# Shaping a minibinder against a diguanylate cyclase

The target is a diguanylate cyclase from an Actinomycetes bacterium, possibly just one domain of it.

Target sequence: MHSHDGIQDSFTRLSAPSALYEHLRRELSRCERDGSALWLIRFVLKAHSPYEFEVLSFAQTLHEICRVEDLCARTGELEFILVLRSDEKGAHIALRRIWEKWQIDPEYSALECSSISSNTGEGALELLNRLELEPTLTSL

Starting design: EEELSAEELEEFFDEFEEALESGDEEELLDAANRLLASMDSKDFFFRSFANAVDRFENGGDGDELEELLAVFSLFYRSWRRRQ

Modelled complex:
């Protein structure tokens, strides 16, 4: 039995906050060894209650676009973080695909996003804190 | 069933941060458990925070502490944005 029983958000099947932290810790250690960086994208869904349908729909959008090697986490009621093993160009492509797919349905609430890349020697907690402080954008 | 007021929950957040600054693990664990006791069990963060507290209590090393802090930070910032 795994020691992390709350690894996934049961509603969306996206990773829970604890799983995100553990994933980042492992990935940043790998990045130190091979000199690479991670790209993180934070999404904020500007929905109002009741938002359960939109949360599921957005989670499905993430599941459809993200690769198996990417991590998609739910980090709040209406907040999500995507962790990518890619360069800036790949991160931009992923972001634009998610953004454009969400915009197809005019009934869905507005989406905001922000993105950063990891710095050499940066820990998972530092990286998450930096992402939280990065201003979100309302348009691409 | 009843949710704490924003003022009451903010006091629990403050207690946790104060305990963290003290460096006393027993004090931090006590503050974490008081915060858990004040949370609605249906809160999005309840299970993640409860699990992080449990792992810190059982393991108690730097990795478990950092996990607890990461979950706390996400919880606190999400709560603040809703105020």
């Amino acid at each position: 039995m795994h020691s992390h029983d709350g690894i996934q958000d049961s509603f969306t099947r996206l990773s829970a906050p604890s799983a995100l932290y553990e994933h980042l810790r492992r990935e940043l250690s790998r990045c130190e060894r091979d000199g690479s960086a991670l790209w993180l994208i934070r999404f904020v869904l500007k929905a109002h209650s009741p938002y359960e349908f939109e949360v599921l729909s957005f989670a499905q959008t993430l599941h459809e676009i993200c690769r198996v090697e990417d991590l998609c986490a739910r980090t709040g009621e209406l907040e999500f973080i995507l962790v990518l093993r890619s360069d800036e160009k790949g991160a931009h492509i992923a972001l634009r695909r998610i953004w454009e797919k969400w915009q197809i349905d005019p009934e869905y609430s507005a989406l905001e996003c922000s993105s950063i890349s990891s710095n050499t020697g940066e820990g998972a907690l530092e990286l998450l804190n930096r992402l939280e402080l990065e201003p979100t954008l309302t348009s691409l | 069933e009843e949710e704490l007021s924003a003022e009451e929950l903010e006091e629990f957040f403050d207690e946790f941060e104060e305990a963290l600054e003290s460096g006393d693990e027993e004090e931090l664990l006590d503050a974490a458990n008081r915060l858990l006791a004040s949370m609605d069990s249906k809160d999005f963060f309840f299970r993640s925070f409860a699990n992080a507290v449990d792992r810190f209590e059982n393991g108690g090393d730097g990795d478990e502490l950092e996990e607890l802090l990461a979950v706390f930070s996400l919880f606190y910032r999400s709560w603040r944005r809703r105020q």

The binder, a helical protein of 83 residues, lays its fourth helix along target Y21, L125, N129 and E132. Binder F44 and F45 sit against target P17 and the stretch around T75 and G76. At the edges, binder D63 forms a salt bridge with target R25, and binder R81 pairs with target E79 and E132.

All structures and outcomes here are computed, and none has been tested by experiment. Each mutant is compared with the template, the best design up to that point, and every edit is to the binder.

## 1. E66I/L74P

With E66I/L74P, computed binding drops sharply, and the mutant cannot be placed reliably. Binder E66 hydrogen-bonds to target Y21, which isoleucine cannot do, while L74 rests against target P17, T75 and E132. Proline probably also distorts the fourth helix.

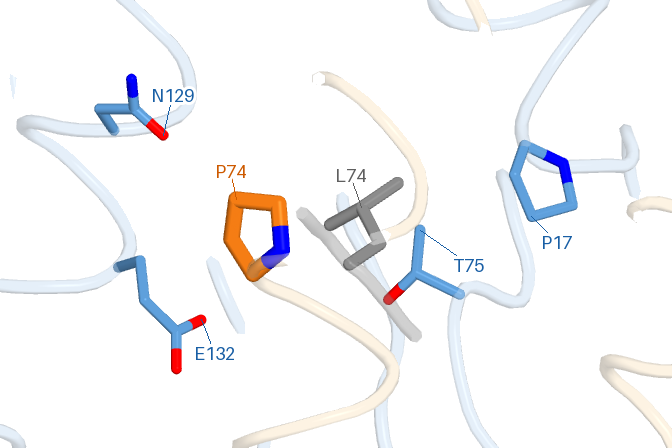
L74P near target P17, T75, N129 and E132, with the old side chain gray, the new one orange and target residues blue. Throughout, dashed lines are the polar contacts of just the one model drawn; the text counts only contacts that most of the models share.

## 2. F44W/R55A

F44W/R55A is expected to hurt. Binder W44 keeps the phenylalanine's contacts and adds a hydrogen bond to target E77, but neighbouring F45 lets go of target T75 and G76, perhaps displaced by the larger ring. Binder A55 gives up the arginine's hydrogen bond to target S18.

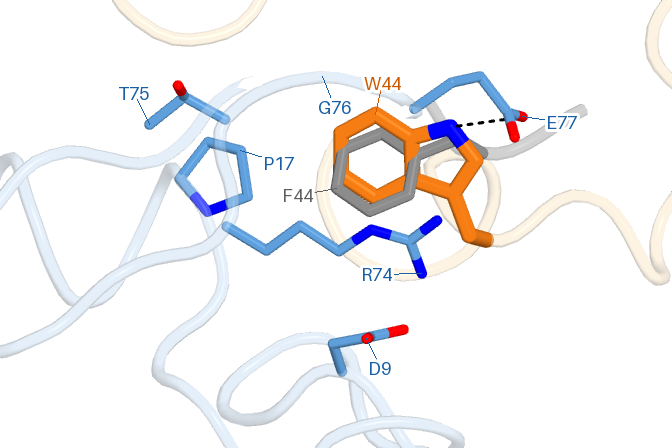
F44W among target P17, R74, T75, G76 and E77.

## 3. E67N/S78L

Computed binding falls a long way with E67N/S78L, leaving no dependable pose. Binder E67 hydrogen-bonds to target S18 and lies against Y21, and asparagine may be too short to do both. Binder S78 only grazes target G76, where leucine adds bulk.

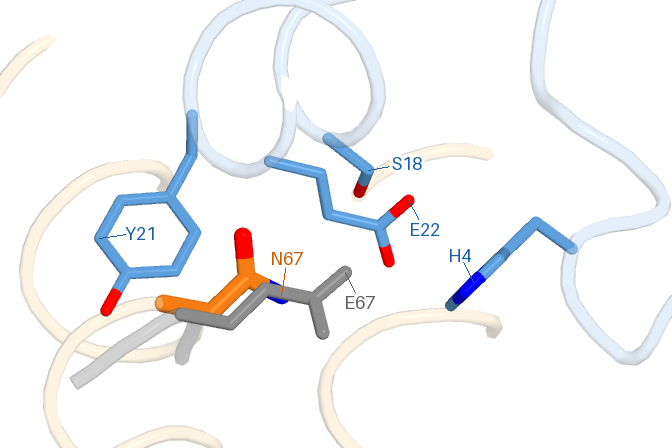
E67N near target S18, Y21 and E22, with the mutant laid onto the template's pose.

## 4. E66W/E67H/R82K

E66W/E67H/R82K is expected to hurt badly, and the binder's position becomes uncertain. Both glutamates that meet target Y21 are replaced by rings, which may not fit side by side. Binder R82 only brushes target E77, making that conservative edit a less likely cause.

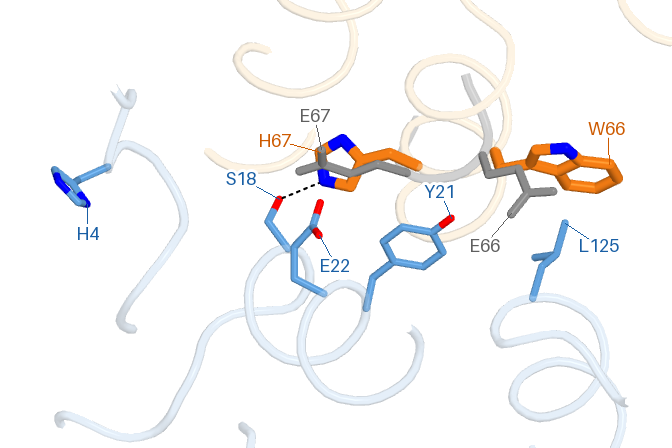
E66W and E67H near target S18, Y21, E22 and L125.

## 5. N33Q/R47E/R77G

With N33Q/R47E/R77G, computed binding goes up substantially, and this mutant becomes the template. Binder position 33 stays clear of the target, position 47 loses a glancing contact with target D5, and G77 hardly reaches target E132, which the arginine lay against. These contacts do not explain the gain. Removing a long side chain may let the helix settle better, but no edit is tested alone.

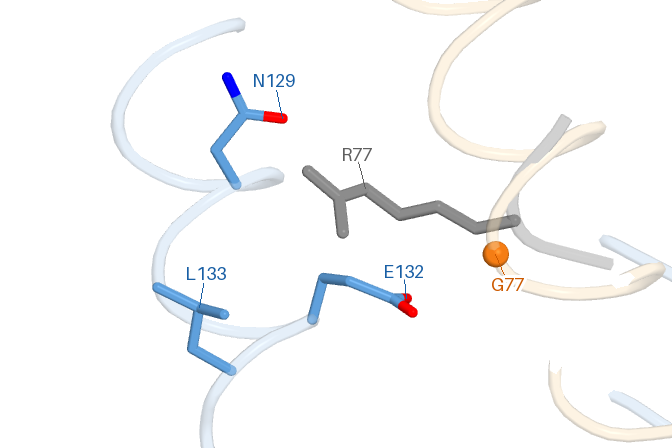
R77G near target N129, E132 and L133.

## 6. F44K/L74T

F44K/L74T sends computed binding far down, with no trustworthy placement. Binder F44 covers target P17 and R74 through E77, and L74 meets target P17 and T75. Making both polar probably strips away much of the hydrophobic contact, and lysine could also be repelled by target R74.

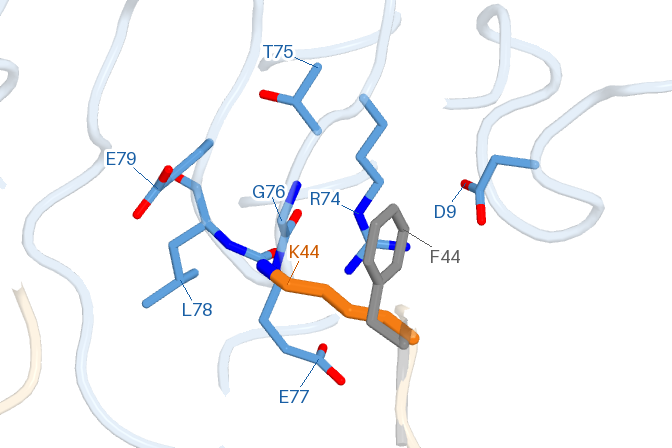
F44K near target R74, T75, G76 and E77, with the mutant laid onto the template's pose.

## 7. R55M/L74F/R81E

R55M/L74F/R81E is expected to hurt considerably. The binder shifts, and F74 lies against target L125, L128 and N129 instead of P17 and T75. Binder M55 loses the hydrogen bond to target S18. Reversing the charge at binder 81 removes the salt bridges to target E79 and E132, plausibly a major cost.

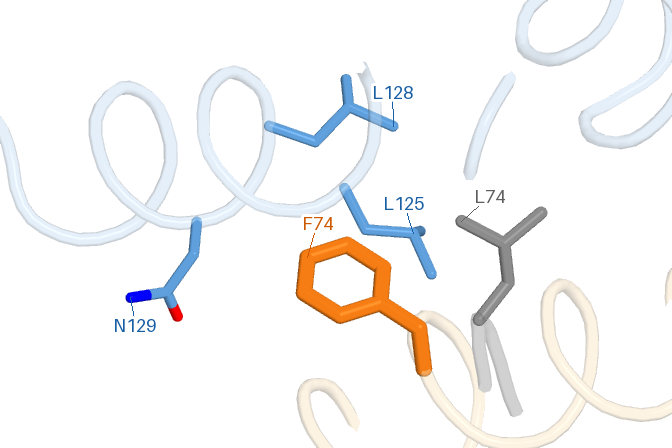
L74F with target L125, L128 and N129, the old binder laid onto the new pose.

## 8. R55H/S73E/R80F

Computed binding goes down steeply for R55H/S73E/R80F. The binder adopts a different pose, in which none of the new side chains holds onto the target. Binder R55's hydrogen bond to target S18 is gone, as is S73's to target N129. Glutamate may be too long for the serine's place.

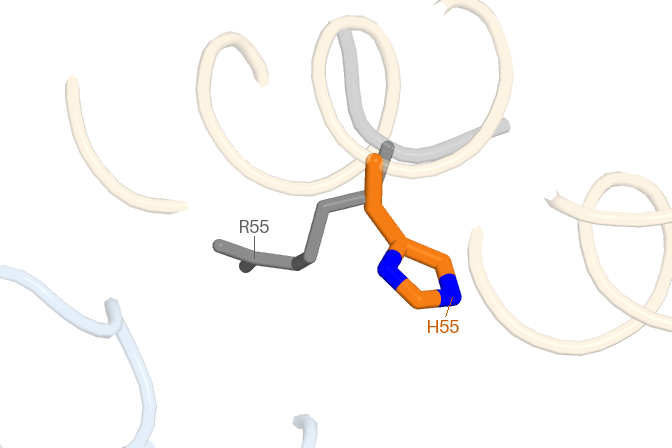
R55H with the old binder laid onto the new pose, and no target residue close enough to draw.

## 9. S48D/E67F

S48D/E67F is expected to help, and it becomes the template. Binder D48 keeps the serine's contact with target P17 and adds hydrogen bonds to S18, including its backbone. A carboxylate suits such a spot at the start of a helix, where backbone NH groups lack partners.

Binder F67 lies against target S18 and Y21, giving up a hydrogen bond but removing a negative charge beside target E22. Binder R55 switches from target S18 to a salt bridge with E22, and binder L74 reaches target L128. Either edit, or both, could account for the gain.

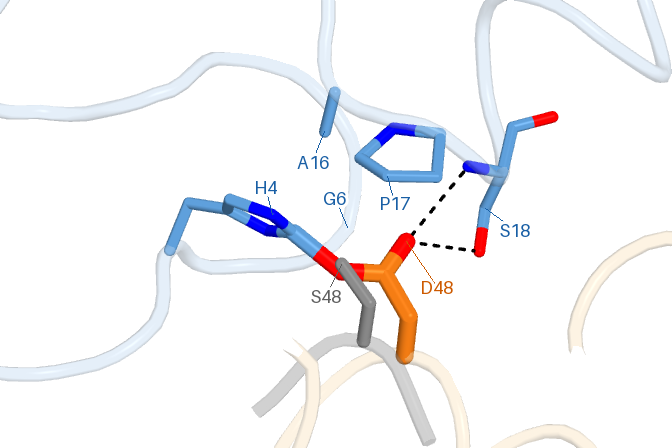
S48D beside target A16, P17 and S18.

## 10. R55T/E66I/F67V

With R55T/E66I/F67V, computed binding plunges and no convincing pose remains. Threonine cannot form the salt bridge to target E22, isoleucine cannot hydrogen-bond to target Y21, and valine offers that tyrosine much less surface than phenylalanine. All three are also β-branched, which helices tend to disfavor.

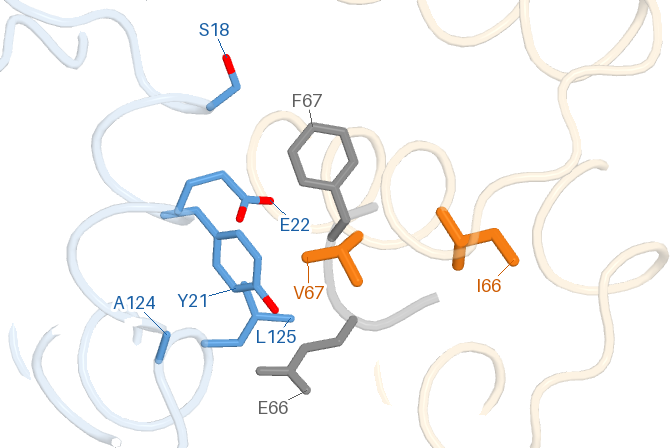
F67V and E66I near target S18, Y21, E22 and L125.

## 11. L69A/R81D

L69A/R81D is expected to do serious harm. Binder A69 scarcely reaches target L125, which the leucine covered. Binder D81 gains a salt bridge to target R42 but now faces like charges at target E79 and E132. Pairing with those two acids appears to matter more than pairing with the arginine.

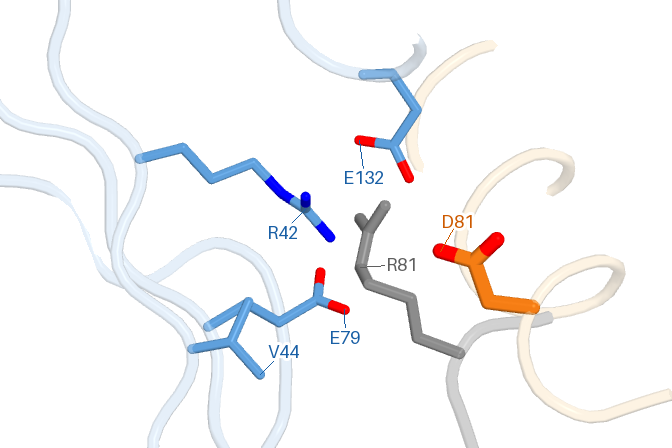
R81D among target R42, V44, E79 and E132.

## 12. E66A/A70M

Computed binding is much lower with E66A/A70M. Binder A66 still touches target Y21 but loses the hydrogen bond and the contact with L125. Binder M70 extends beyond target Y21 to P17 and L128, yet binder F44 and F45 come off target P17, and D48 loses its bond to the target S18 backbone. Methionine may be wedging the surfaces apart.

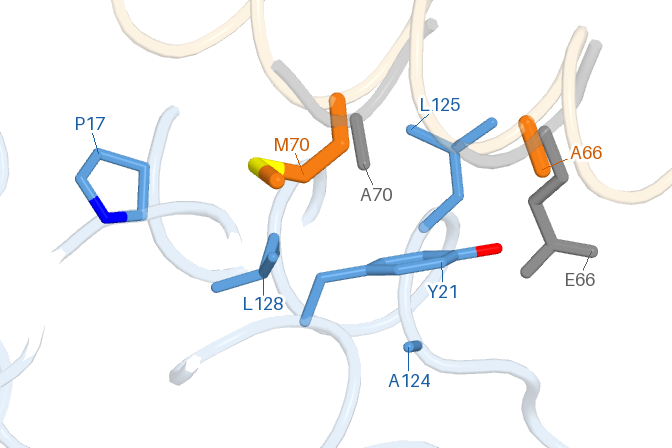
A70M and E66A near target P17, Y21, L125 and L128.

## 13. S41D/A70I/L74Q

S41D/A70I/L74Q is expected to hurt severely, and the complex is poorly defined. Binder S41 has no lasting target contact to lose. More likely, isoleucine crowds the alanine's place against target Y21, or glutamine is too polar for the leucine's place between target P17 and L128.

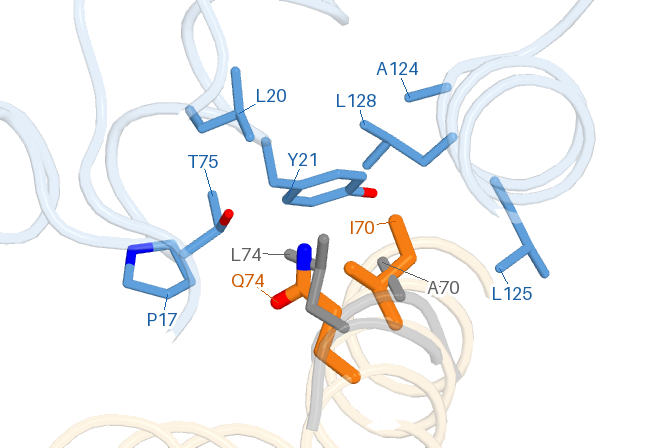
A70I and L74Q near target P17, Y21, T75 and L128.

## 14. F44M/F67L

For F44M/F67L, computed binding goes down. Binder M44 keeps target R74, G76 and E77 but loses P17 and T75. Binder L67 still meets target S18 and Y21. Both edits preserve hydrophobic character, so the loss suggests that a flat ring fits better in at least one of these places.

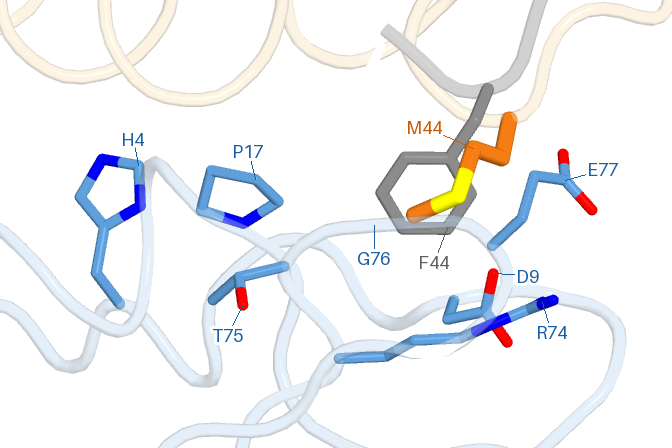
F44M near target P17, R74, T75, G76 and E77.

## 15. M39T/D43N/E47L

M39T/D43N/E47L leaves computed binding essentially unchanged, and the template stays. Binder loop positions 39 and 43 do not engage the target before or after. Binder L47 touches target S3 as well as H4, which E47 already meets in this template, but the extra contact brings no evident benefit.

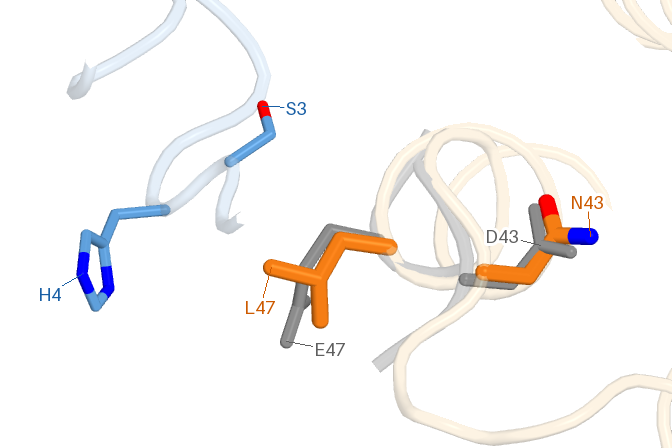
E47L and D43N, with target S3 and H4.

## 16. K42R/R81L

K42R/R81L lowers computed binding by a wide margin. Binder position 42 stays off the target with either side chain. Binder L81 still lies against target E79 but cannot form the salt bridges to E79 and E132. This points to the positive charge at 81 as the important loss, since nonpolar contact does not make up for it.

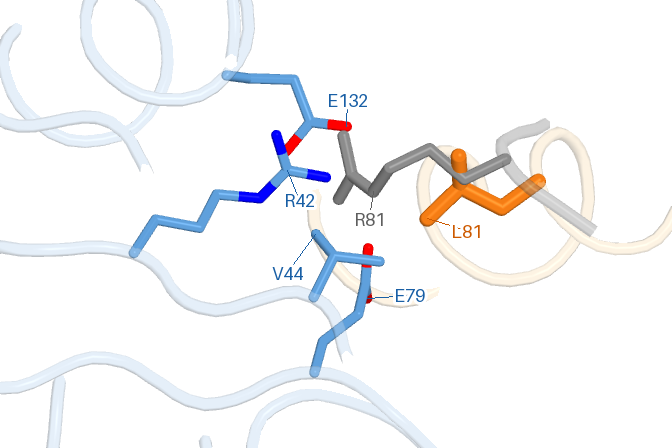
R81L among target R42, V44, E79 and E132.

## 17. D48M/D63E

D48M/D63E is expected to hurt a great deal. Binder M48 touches target P17 and S18 but loses the aspartate's hydrogen bonds. Binder E63 keeps its charge yet no longer forms the salt bridge with target R25, suggesting that length matters here. Binder R55 also loses target E22.

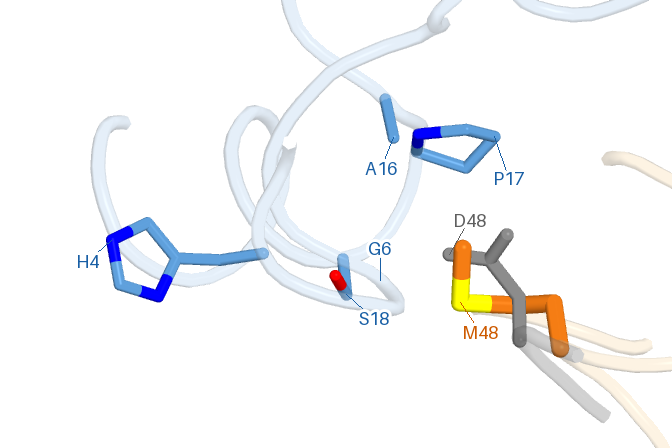
D48M beside target A16, P17 and S18.

## What the target wants

The best design is mutant 9, which carries N33Q/R47E/S48D/E67F/R77G. Its interface is confidently modelled, and its computed binding is far above the start's.

Final design: EEELSAEELEEFFDEFEEALESGDEEELLDAAQRLLASMDSKDFFFEDFANAVDRFENGGDGDELEFLLAVFSLFYGSWRRRQ

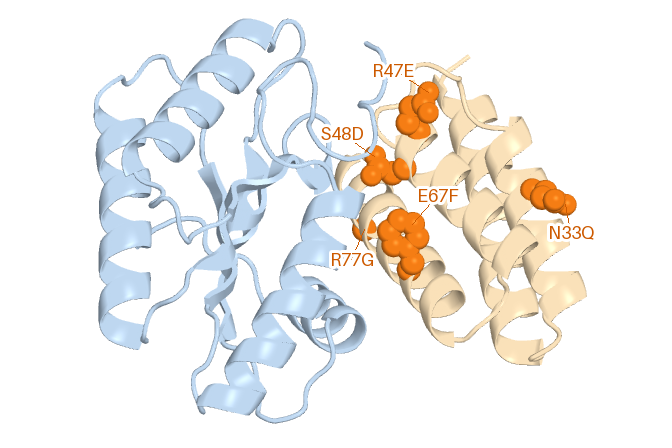
The final complex, target pale blue and binder pale orange, with side chains that differ from the start as orange spheres.

Because edits always come in groups, preferences at single positions are inferences. The predictions favor a hydrophobic core over target P17, Y21, T75, L125 and L128, built from phenylalanines at binder 44, 45 and 67, leucines at 69 and 74, and a small alanine at 70. The favored design also has glycine at binder 77, though its contribution is unresolved.

Around that core, they favor matched polar partners. Binder D48 hydrogen-bonds to target S18, binder E66 to target Y21, and binder S73 to target N129. Salt bridges join binder R55 to target E22, binder D63 to target R25, and binder R81 to target E79 and E132.

On the binder, the predictions argue against bulk at 70, polar residues or proline at 74, replacing the phenylalanine at 44, giving up the hydrogen bonds at 48 and 66, and removing the positive charge at 55 or 81.